# Antibody Fv variants against a Vibrio acyl-CoA synthetase

The binder, an antibody Fv, covers a mixed nonpolar and charged surface of a Vibrio acyl-CoA synthetase, made up of helical segments, adjoining loops and a nearby strand.

Target (possibly a single domain): MKKVILLASLVMSASVFASTNTMTSHTSVYTDAYASKQQAYDAAFNLMDEMKAMNSAELKTALPIHENNVITPSVKIEDMSVSIDEFARSPGNIEYKAVLDVGYQYKFRESGNS

Starting design: VH: QVQLQESGPGLVKPSETLSLTCTVSGFSVSNYDHHWVRQAPGKGLEWLGVINPGGYTYYNTPFTSRLTISVDTSKNQFSLKLSSVTAADTAVYYCARGFLLPMEHWGQGTLVTVSS VL: EIVLTQSPDFQSVTPKEKVTITCRASQSVGKSLHWYQQKPDQSPKLLIKHASKLVSGIPSRFSGSGSGTDFTLTINSLEAEDAATYYCQQSSNLPYTFGQGTKLEIK

The predicted pose of the binder on its target:
Amino acid sequence: MKKVILLASLVMSASVFASTNTMTSHTSVYTDAYASKQQAYDAAFNLMDEMKAMNSAELKTALPIHENNVITPSVKIEDMSVSIDEFARSPGNIEYKAVLDVGYQYKFRESGNS
Amino acid sequence: QVQLQESGPGLVKPSETLSLTCTVSGFSVSNYDHHWVRQAPGKGLEWLGVINPGGYTYYNTPFTSRLTISVDTSKNQFSLKLSSVTAADTAVYYCARGFLLPMEHWGQGTLVTVSS
Amino acid sequence: EIVLTQSPDFQSVTPKEKVTITCRASQSVGKSLHWYQQKPDQSPKLLIKHASKLVSGIPSRFSGSGSGTDFTLTINSLEAEDAATYYCQQSSNLPYTFGQGTKLEIK
Repeated sequence: MKKVILLASLVMSASVFASTNTMTSHTSVYTDAYASKQQAYDAAFNLMDEMKAMNSAELKTALPIHENNVITPSVKIEDMSVSIDEFARSPGNIEYKAVLDVGYQYKFRESGNS
Repeated sequence: QVQLQESGPGLVKPSETLSLTCTVSGFSVSNYDHHWVRQAPGKGLEWLGVINPGGYTYYNTPFTSRLTISVDTSKNQFSLKLSSVTAADTAVYYCARGFLLPMEHWGQGTLVTVSS
Repeated sequence: EIVLTQSPDFQSVTPKEKVTITCRASQSVGKSLHWYQQKPDQSPKLLIKHASKLVSGIPSRFSGSGSGTDFTLTINSLEAEDAATYYCQQSSNLPYTFGQGTKLEIK
């Protein structure tokens, strides 16, 4: 039984004297399903390489970021890890899907009431 | 199977609002970046804008005052509204799903003609 | 805004020959340059992402190279089905932009 749920965790830090806040979050990116575990891993690490090559502006648009006033150069990937989700839709037909957990960080400005 | 399908009126009068919906299947609309691209007859591709997985939008400069892209997660749809249209807005409109930005999946396109 | 200029605008090509299409960016886009194929009356189809990464399901006769401002799409042994218009597109900077297109016809 698959129990993988996409979760976006929102952590906010704010300074009393500055309107710049730091957000740390995670998201899950999934591969296609494959007949072998190695194929799923290969797809996931290829995807990881693609994400590592993205600039801050690309990451800002591709990742779940809810603030409109993001400091674009601050958007970065903190870490990534791969796990495999094994499942079967019928007896003897095992399939594998990789889950890439992407940890990312960005800064944004609040207009604030200062 | 990943599929995107544009729908909406094929004819819009000048000064009115062009409204299109992209219905998606095989994936959750909230998990990808979604784009609108258009192509005037006999012309090249023109990127209009994107809505990211977080729900924020970025519009091509000429359209910032006229274009709205939105998502309806309950219907697994995203949409385009382009206000104050003129004949210059006549085009085939495509919806597309990006995966980390390159647009890997496209709808079949729908022709919208702006004419009185 | 980053302008992408493709060369040539049009080319008539014999099957089995090697075809090269170039895309020049007005400022560096790193490797954030993608190639699409559009056949008559069809939607665009992604061929190459991130300058050189072949998309799954695309024939290996297609390849891409370049970084920065100068990019090349290569078709190593042209097939009749490759008659189409080809577009480069950058995602380095908003707004995203397409090249003007290169139309290939088969002799």

All structures and outcomes here are computed predictions, with no experimental measurement behind them. Binder residues are marked HC (heavy chain) or LC (light chain), and unmarked residues belong to the target. Numbering is sequential along each chain, not by an antibody scheme.

## 1. HC G54Q

HC Gly54, in CDR-H2, hydrogen-bonds to His66 through its backbone. With glutamine here, the variant comes out far behind the starting design in the prediction. No reliable pose emerges; the loop may need glycine's small size or backbone freedom.

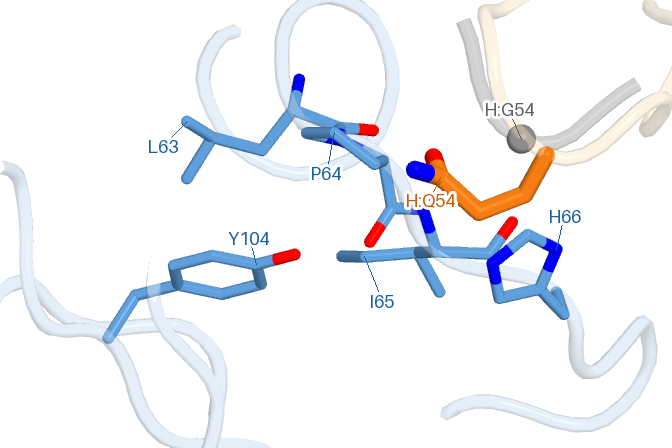
HC G54Q, overlaid on the earlier pose near Pro64, Ile65 and His66, with the old residue gray, the new one orange and the target blue. Dashes in these pictures mark polar contacts in a single prediction; a bond that most other predictions lack is treated as absent in the text.

## 2. LC H50Y

LC His50, in CDR-L2, rests against Glu50. The tyrosine variant is inferior by the score. Its ring still meets Glu50, but CDR-H2 contacts shift: despite some gains, HC Pro53 leaves Ala62 and Leu63, and HC Tyr56 loses its hydrogen bond to His66. The larger ring may tilt the Fv.

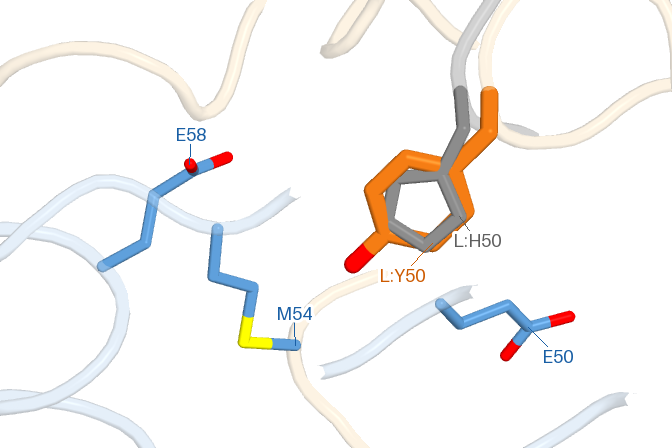
LC H50Y beside Glu50, Met54 and Glu58.

## 3. HC Y56V

HC Tyr56, in CDR-H2, lies along Ile65 through Asn68 and hydrogen-bonds to the His66 backbone. Valine comes out far ahead in the prediction, giving a new best design so far. It touches His66, Glu67 and Asn68 but gives up Ile65 and the hydrogen bond. These contacts do not explain the gain; perhaps a compact side chain fits this loop more easily.

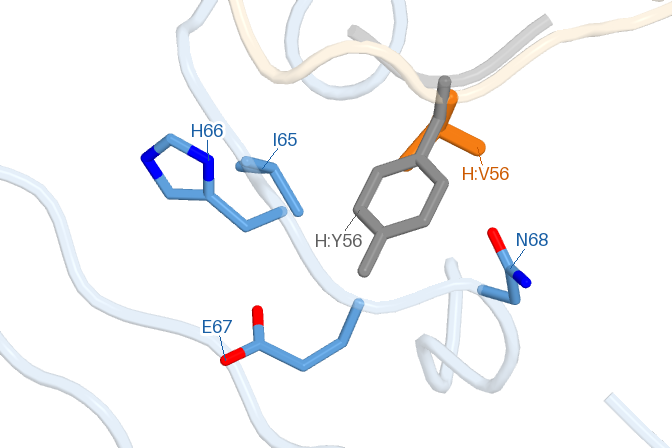
HC Y56V against Ile65, His66, Glu67 and Asn68.

## 4. LC S32K

LC Ser32, in CDR-L1, hydrogen-bonds to Glu58. By the score, the lysine variant is far inferior to the best design so far, and its placement on the target is uncertain. Although lysine complements glutamate's charge, a long cationic side chain may be hard to bury here.

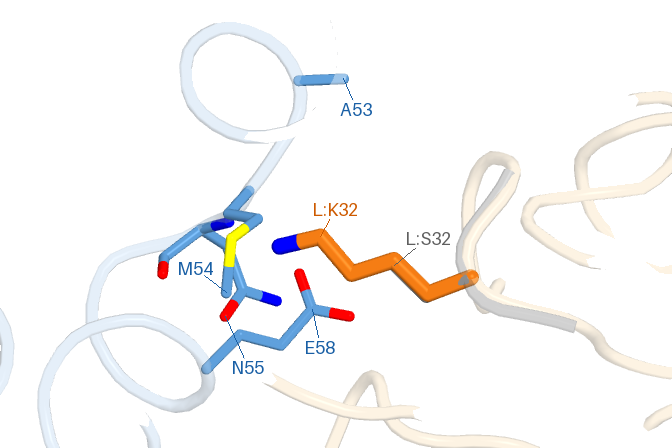
LC S32K, overlaid on the earlier pose near Met54, Asn55 and Glu58.

## 5. HC V56Y and LC S32Y

HC Val56 touches His66 through Asn68, while LC Ser32 bonds to Glu58. With tyrosine at both, the variant comes out behind in the prediction. HC Tyr56 regains its His66 hydrogen bond, and LC Tyr32 bonds to the Ala53 backbone and contacts Met54, Asn55 and Glu58. HC Leu101 loses Met54, Glu58 and Thr61. Undoing HC Y56V could itself explain the drop, so the effect of LC Tyr32 is unresolved.

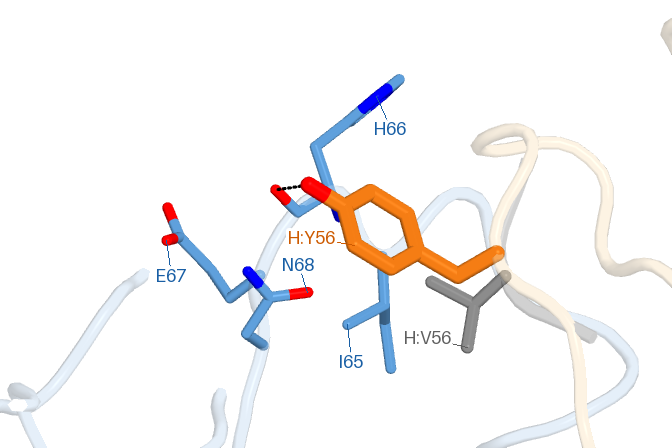
HC V56Y along Ile65 through Asn68.

## 6. LC K53E

LC Lys53, in CDR-L2, lies against Glu50. Reversing its charge leaves the variant about level in the prediction, and lysine stays. The new glutamate sits near the like-charged Glu50, suggesting that charge at this position matters little.

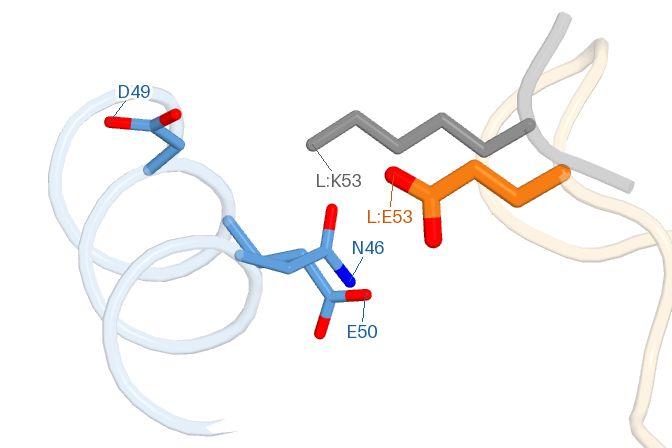
LC K53E near Asn46, Asp49 and Glu50.

## 7. HC N52W and LC S32R

HC Asn52, in CDR-H2, touches Thr61 and hydrogen-bonds to the backbone of Lys60, Leu63 and Ile65; LC Ser32 bonds to Glu58. The pair of substitutions is far inferior by the score, with no dependable pose. Each replaces a small polar group with a bulky one, and either could be responsible.

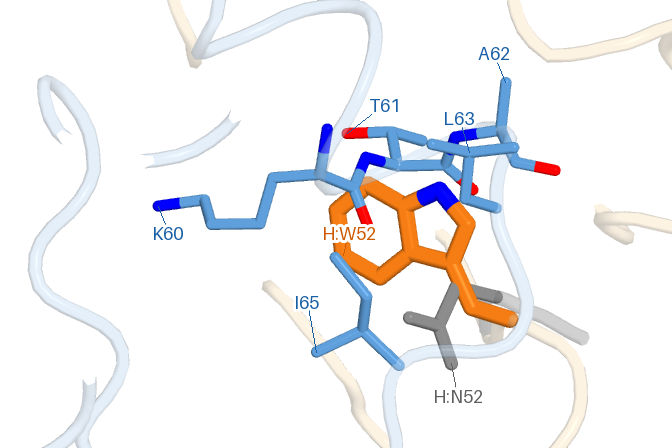
HC N52W, overlaid on the earlier pose near Lys60, Leu63 and Ile65.

## 8. HC Y58L

HC Tyr58, in CDR-H2, leans on Lys60. Leucine comes out far behind in the prediction. It only grazes Lys60 and Thr61, probably lacking the reach and flat face that the ring offers to lysine's methylene chain.

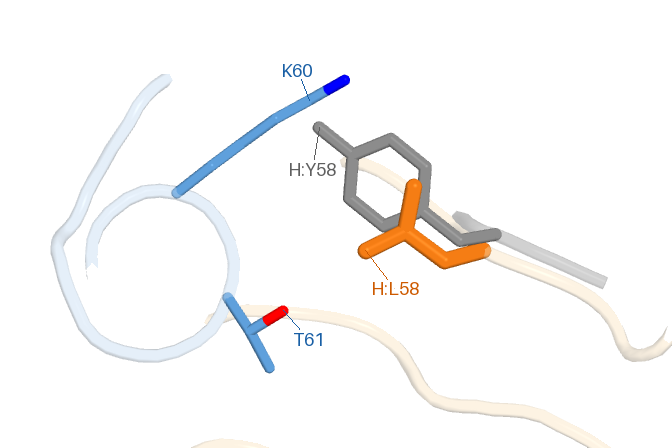
HC Y58L beside Lys60 and Thr61.

## 9. HC N52D and LC S92R

HC Asn52 bonds to the target backbone, and LC Ser92, in CDR-L3, bonds to Asn55 through its own backbone. This variant is far inferior by the score. HC Asp52 forms a salt bridge with Lys60 and LC Arg92 with Glu58, but the original hydrogen bonds vanish, along with CDR-H2 packing against Lys60, Thr61 and His66. The charge pairs apparently cannot compensate; aspartate notably lacks asparagine's amide donor.

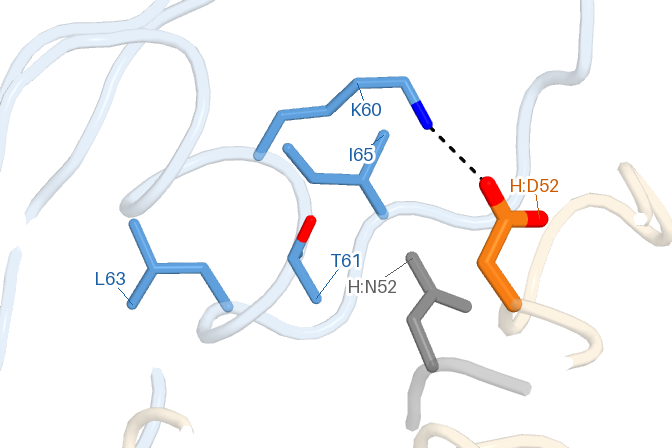
HC N52D among Lys60, Thr61, Leu63 and Ile65.

## 10. HC M103L and LC S91T

HC Met103, in CDR-H3, has no lasting target contact, while LC Ser91, in CDR-L3, hydrogen-bonds to Glu58. The variant roughly ties by the score and is not kept. HC Leu103 stays off the target, LC Thr91 preserves the bond, and LC Tyr96 adds packing against Thr61. Both substitutions appear conservative.

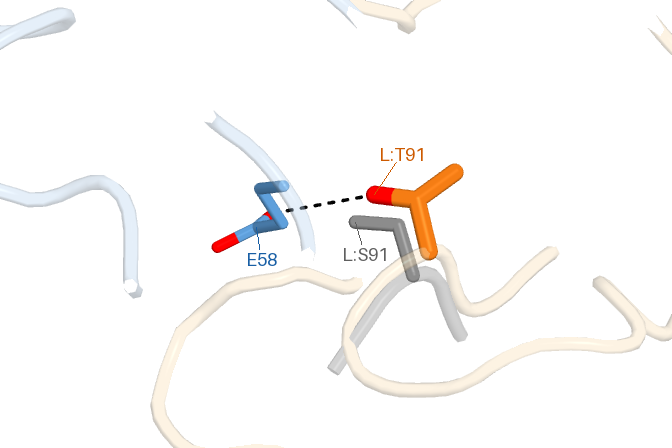
LC S91T next to Glu58.

## 11. HC L101K and LC K53R

HC Leu101, in CDR-H3, nestles among Met54, Glu58, Thr61 and Ala62; LC Lys53 touches Glu50. In the prediction, this variant comes out far behind. HC Lys101 abandons that site for Glu50, LC Arg53 only skims the target, and HC Phe99 loses Leu47. Lost nonpolar packing at HC 101 is the likelier cause, since LC 53 tolerates even charge reversal, though neither substitution is tested alone.

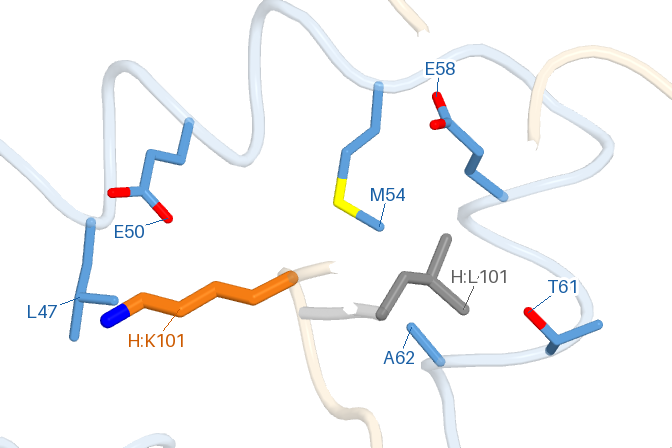
HC L101K with Glu50, Met54, Glu58, Thr61 and Ala62.

## 12. HC Y58R

Arginine replaces the HC Tyr58 ring that rests on Lys60. The result is far inferior by the score. A positive charge now sits near Lys60, and HC Val50 and LC Tyr96 lose contacts with Thr61. Since leucine also fares badly, loss of the ring is the likely common cause, perhaps compounded by repulsion.

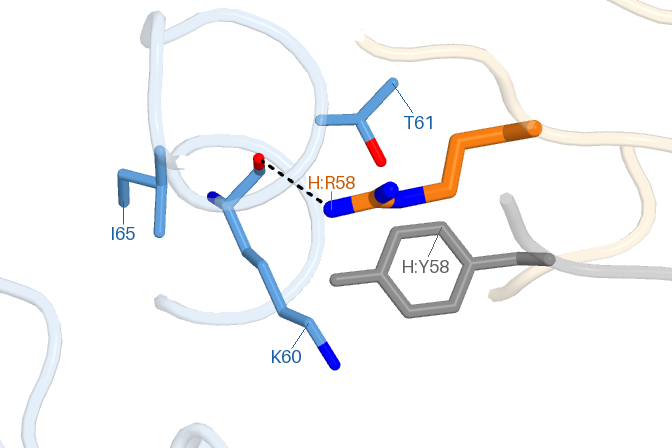
HC Y58R near Lys60, Thr61 and Ile65.

## 13. HC D33F and LC S91H

HC Asp33, in CDR-H1, only brushes Thr61 and Ala62, and LC Ser91 bonds to Glu58. The variant is superior by the score and becomes the best design so far. HC Phe33 settles on Ala62, and LC His91 keeps the Glu58 bond. HC Asn31 and HC Tyr32 now reach Tyr30, the latter also bonding to the Thr31 backbone, while CDR-H2 loses some contact with Lys60 and Thr61. Wider coverage of the strand may explain the pair's gain.

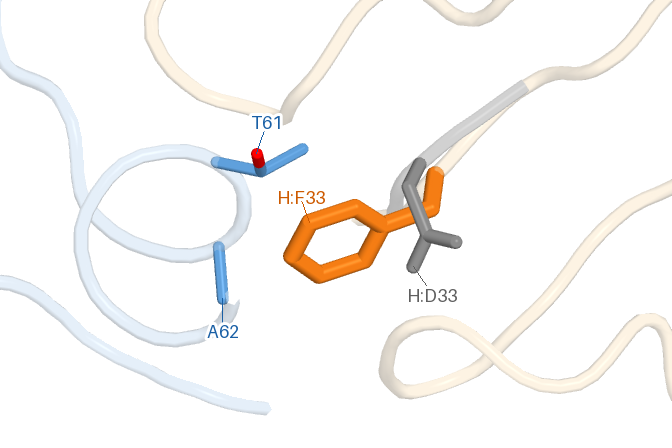
HC D33F by Thr61 and Ala62, with the old binder overlaid on the new pose.

## 14. HC L100Y and LC N93F

HC Leu100, in CDR-H3, contacts Val29, Leu47, Glu50, Met51 and Met54; LC Asn93, in CDR-L3, hardly reaches Ala57. The aromatic pair comes out far behind in the prediction. LC Phe93 rests on Ala57, but HC Tyr100 loses Val29 and Glu50, and HC Tyr32 trades Tyr30 and Thr31 for Asp32. Tyrosine may fit the largely nonpolar patch poorly, although LC Phe93 could share the blame.

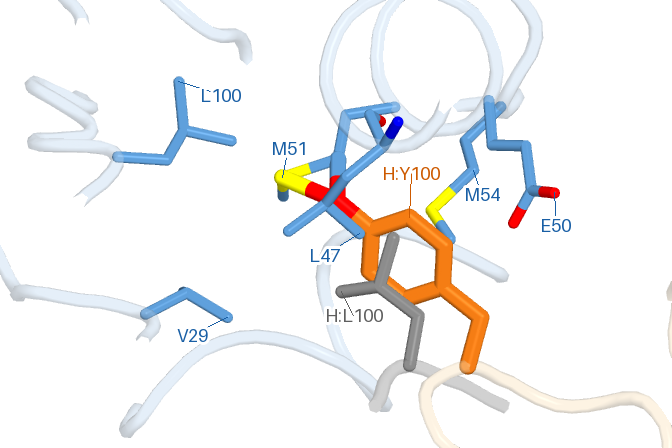
HC L100Y among Val29, Leu47, Glu50, Met51 and Met54.

## 15. HC F99T and LC H91D

HC Phe99, in CDR-H3, covers Thr31, Asp32 and Leu47, while LC His91 bonds to Glu58. The variant is about even by the score and is not carried forward. HC Thr99 retains Thr31 and Leu47, LC Asp91 scarcely meets Glu58, and HC Leu101 loses Met54 and Glu58. The contacts do not explain why these losses cost so little.

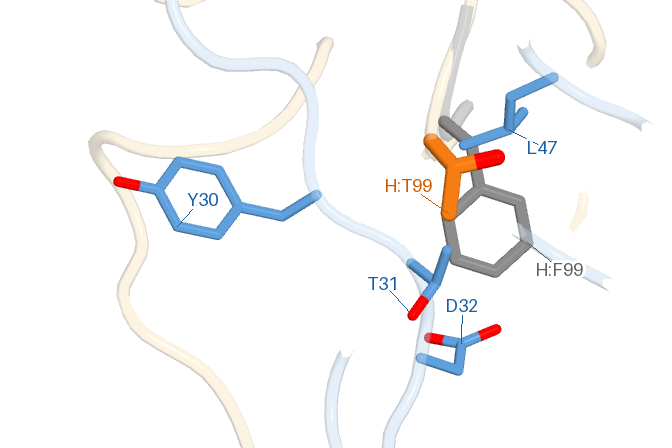
HC F99T near Tyr30, Thr31, Asp32 and Leu47.

## 16. HC F99V and HC P102V

HC Phe99 contacts Thr31, Asp32 and Leu47, and HC Pro102, also in CDR-H3, grazes Glu50. The double valine variant comes out ahead in the prediction and is kept. HC Val99 holds Thr31 and Leu47, while HC Val102 remains marginal. HC Leu101 gains packing against Thr61 and LC His91 against Glu58, although LC Lys49 loses its Glu50 salt bridge. Together, the substitutions may let CDR-H3 seat better.

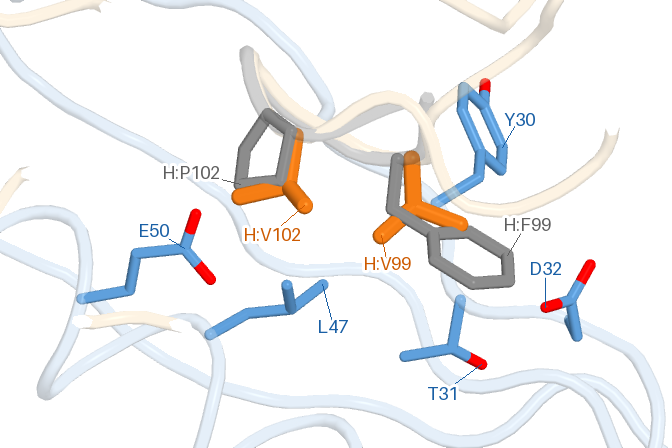
HC F99V and HC P102V with Thr31, Asp32, Leu47 and Glu50.

## The best design and what the predictions favor

Variant 16 is the overall best, far superior to the start by the score, with a confidently predicted interface. It carries HC D33F, HC Y56V, HC F99V, HC P102V and LC S91H.

Final design: VH: QVQLQESGPGLVKPSETLSLTCTVSGFSVSNYFHHWVRQAPGKGLEWLGVINPGGVTYYNTPFTSRLTISVDTSKNQFSLKLSSVTAADTAVYYCARGVLLVMEHWGQGTLVTVSS VL: EIVLTQSPDFQSVTPKEKVTITCRASQSVGKSLHWYQQKPDQSPKLLIKHASKLVSGIPSRFSGSGSGTDFTLTINSLEAEDAATYYCQQHSNLPYTFGQGTKLEIK

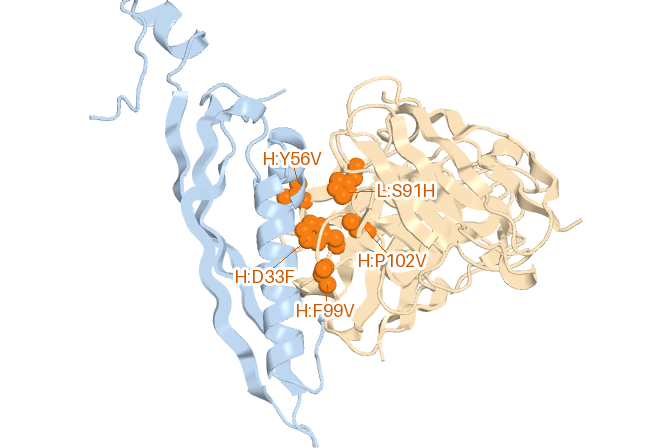
The final complex, with the target pale blue, the binder pale orange and side chains that differ from the start as orange spheres.

The predictions favor an aliphatic center: HC Leu100 against Val29, Leu47, Met51 and Met54, and HC Leu101 between Met54 and Ala62. In CDR-H2, they favor glycine at HC 54, compact valine at HC 56, an aromatic ring at HC 58 against Lys60, and probably an amide at HC 52 to bond with the target backbone. On the light chain, the favored design offers neutral hydrogen-bonding groups: LC Ser32 and LC His91 to Glu58, LC Ser92 to Asn55, and LC His50 to Glu50. HC Phe33 with LC His91, and HC Val99 with HC Val102, are supported only as pairs.

The predictions disfavor long positive side chains at LC 32, tyrosine at LC 50 or HC 56, and variants that put charge or a polar ring in place of the central leucines. New salt bridges do not appear to repay lost packing and backbone hydrogen bonds.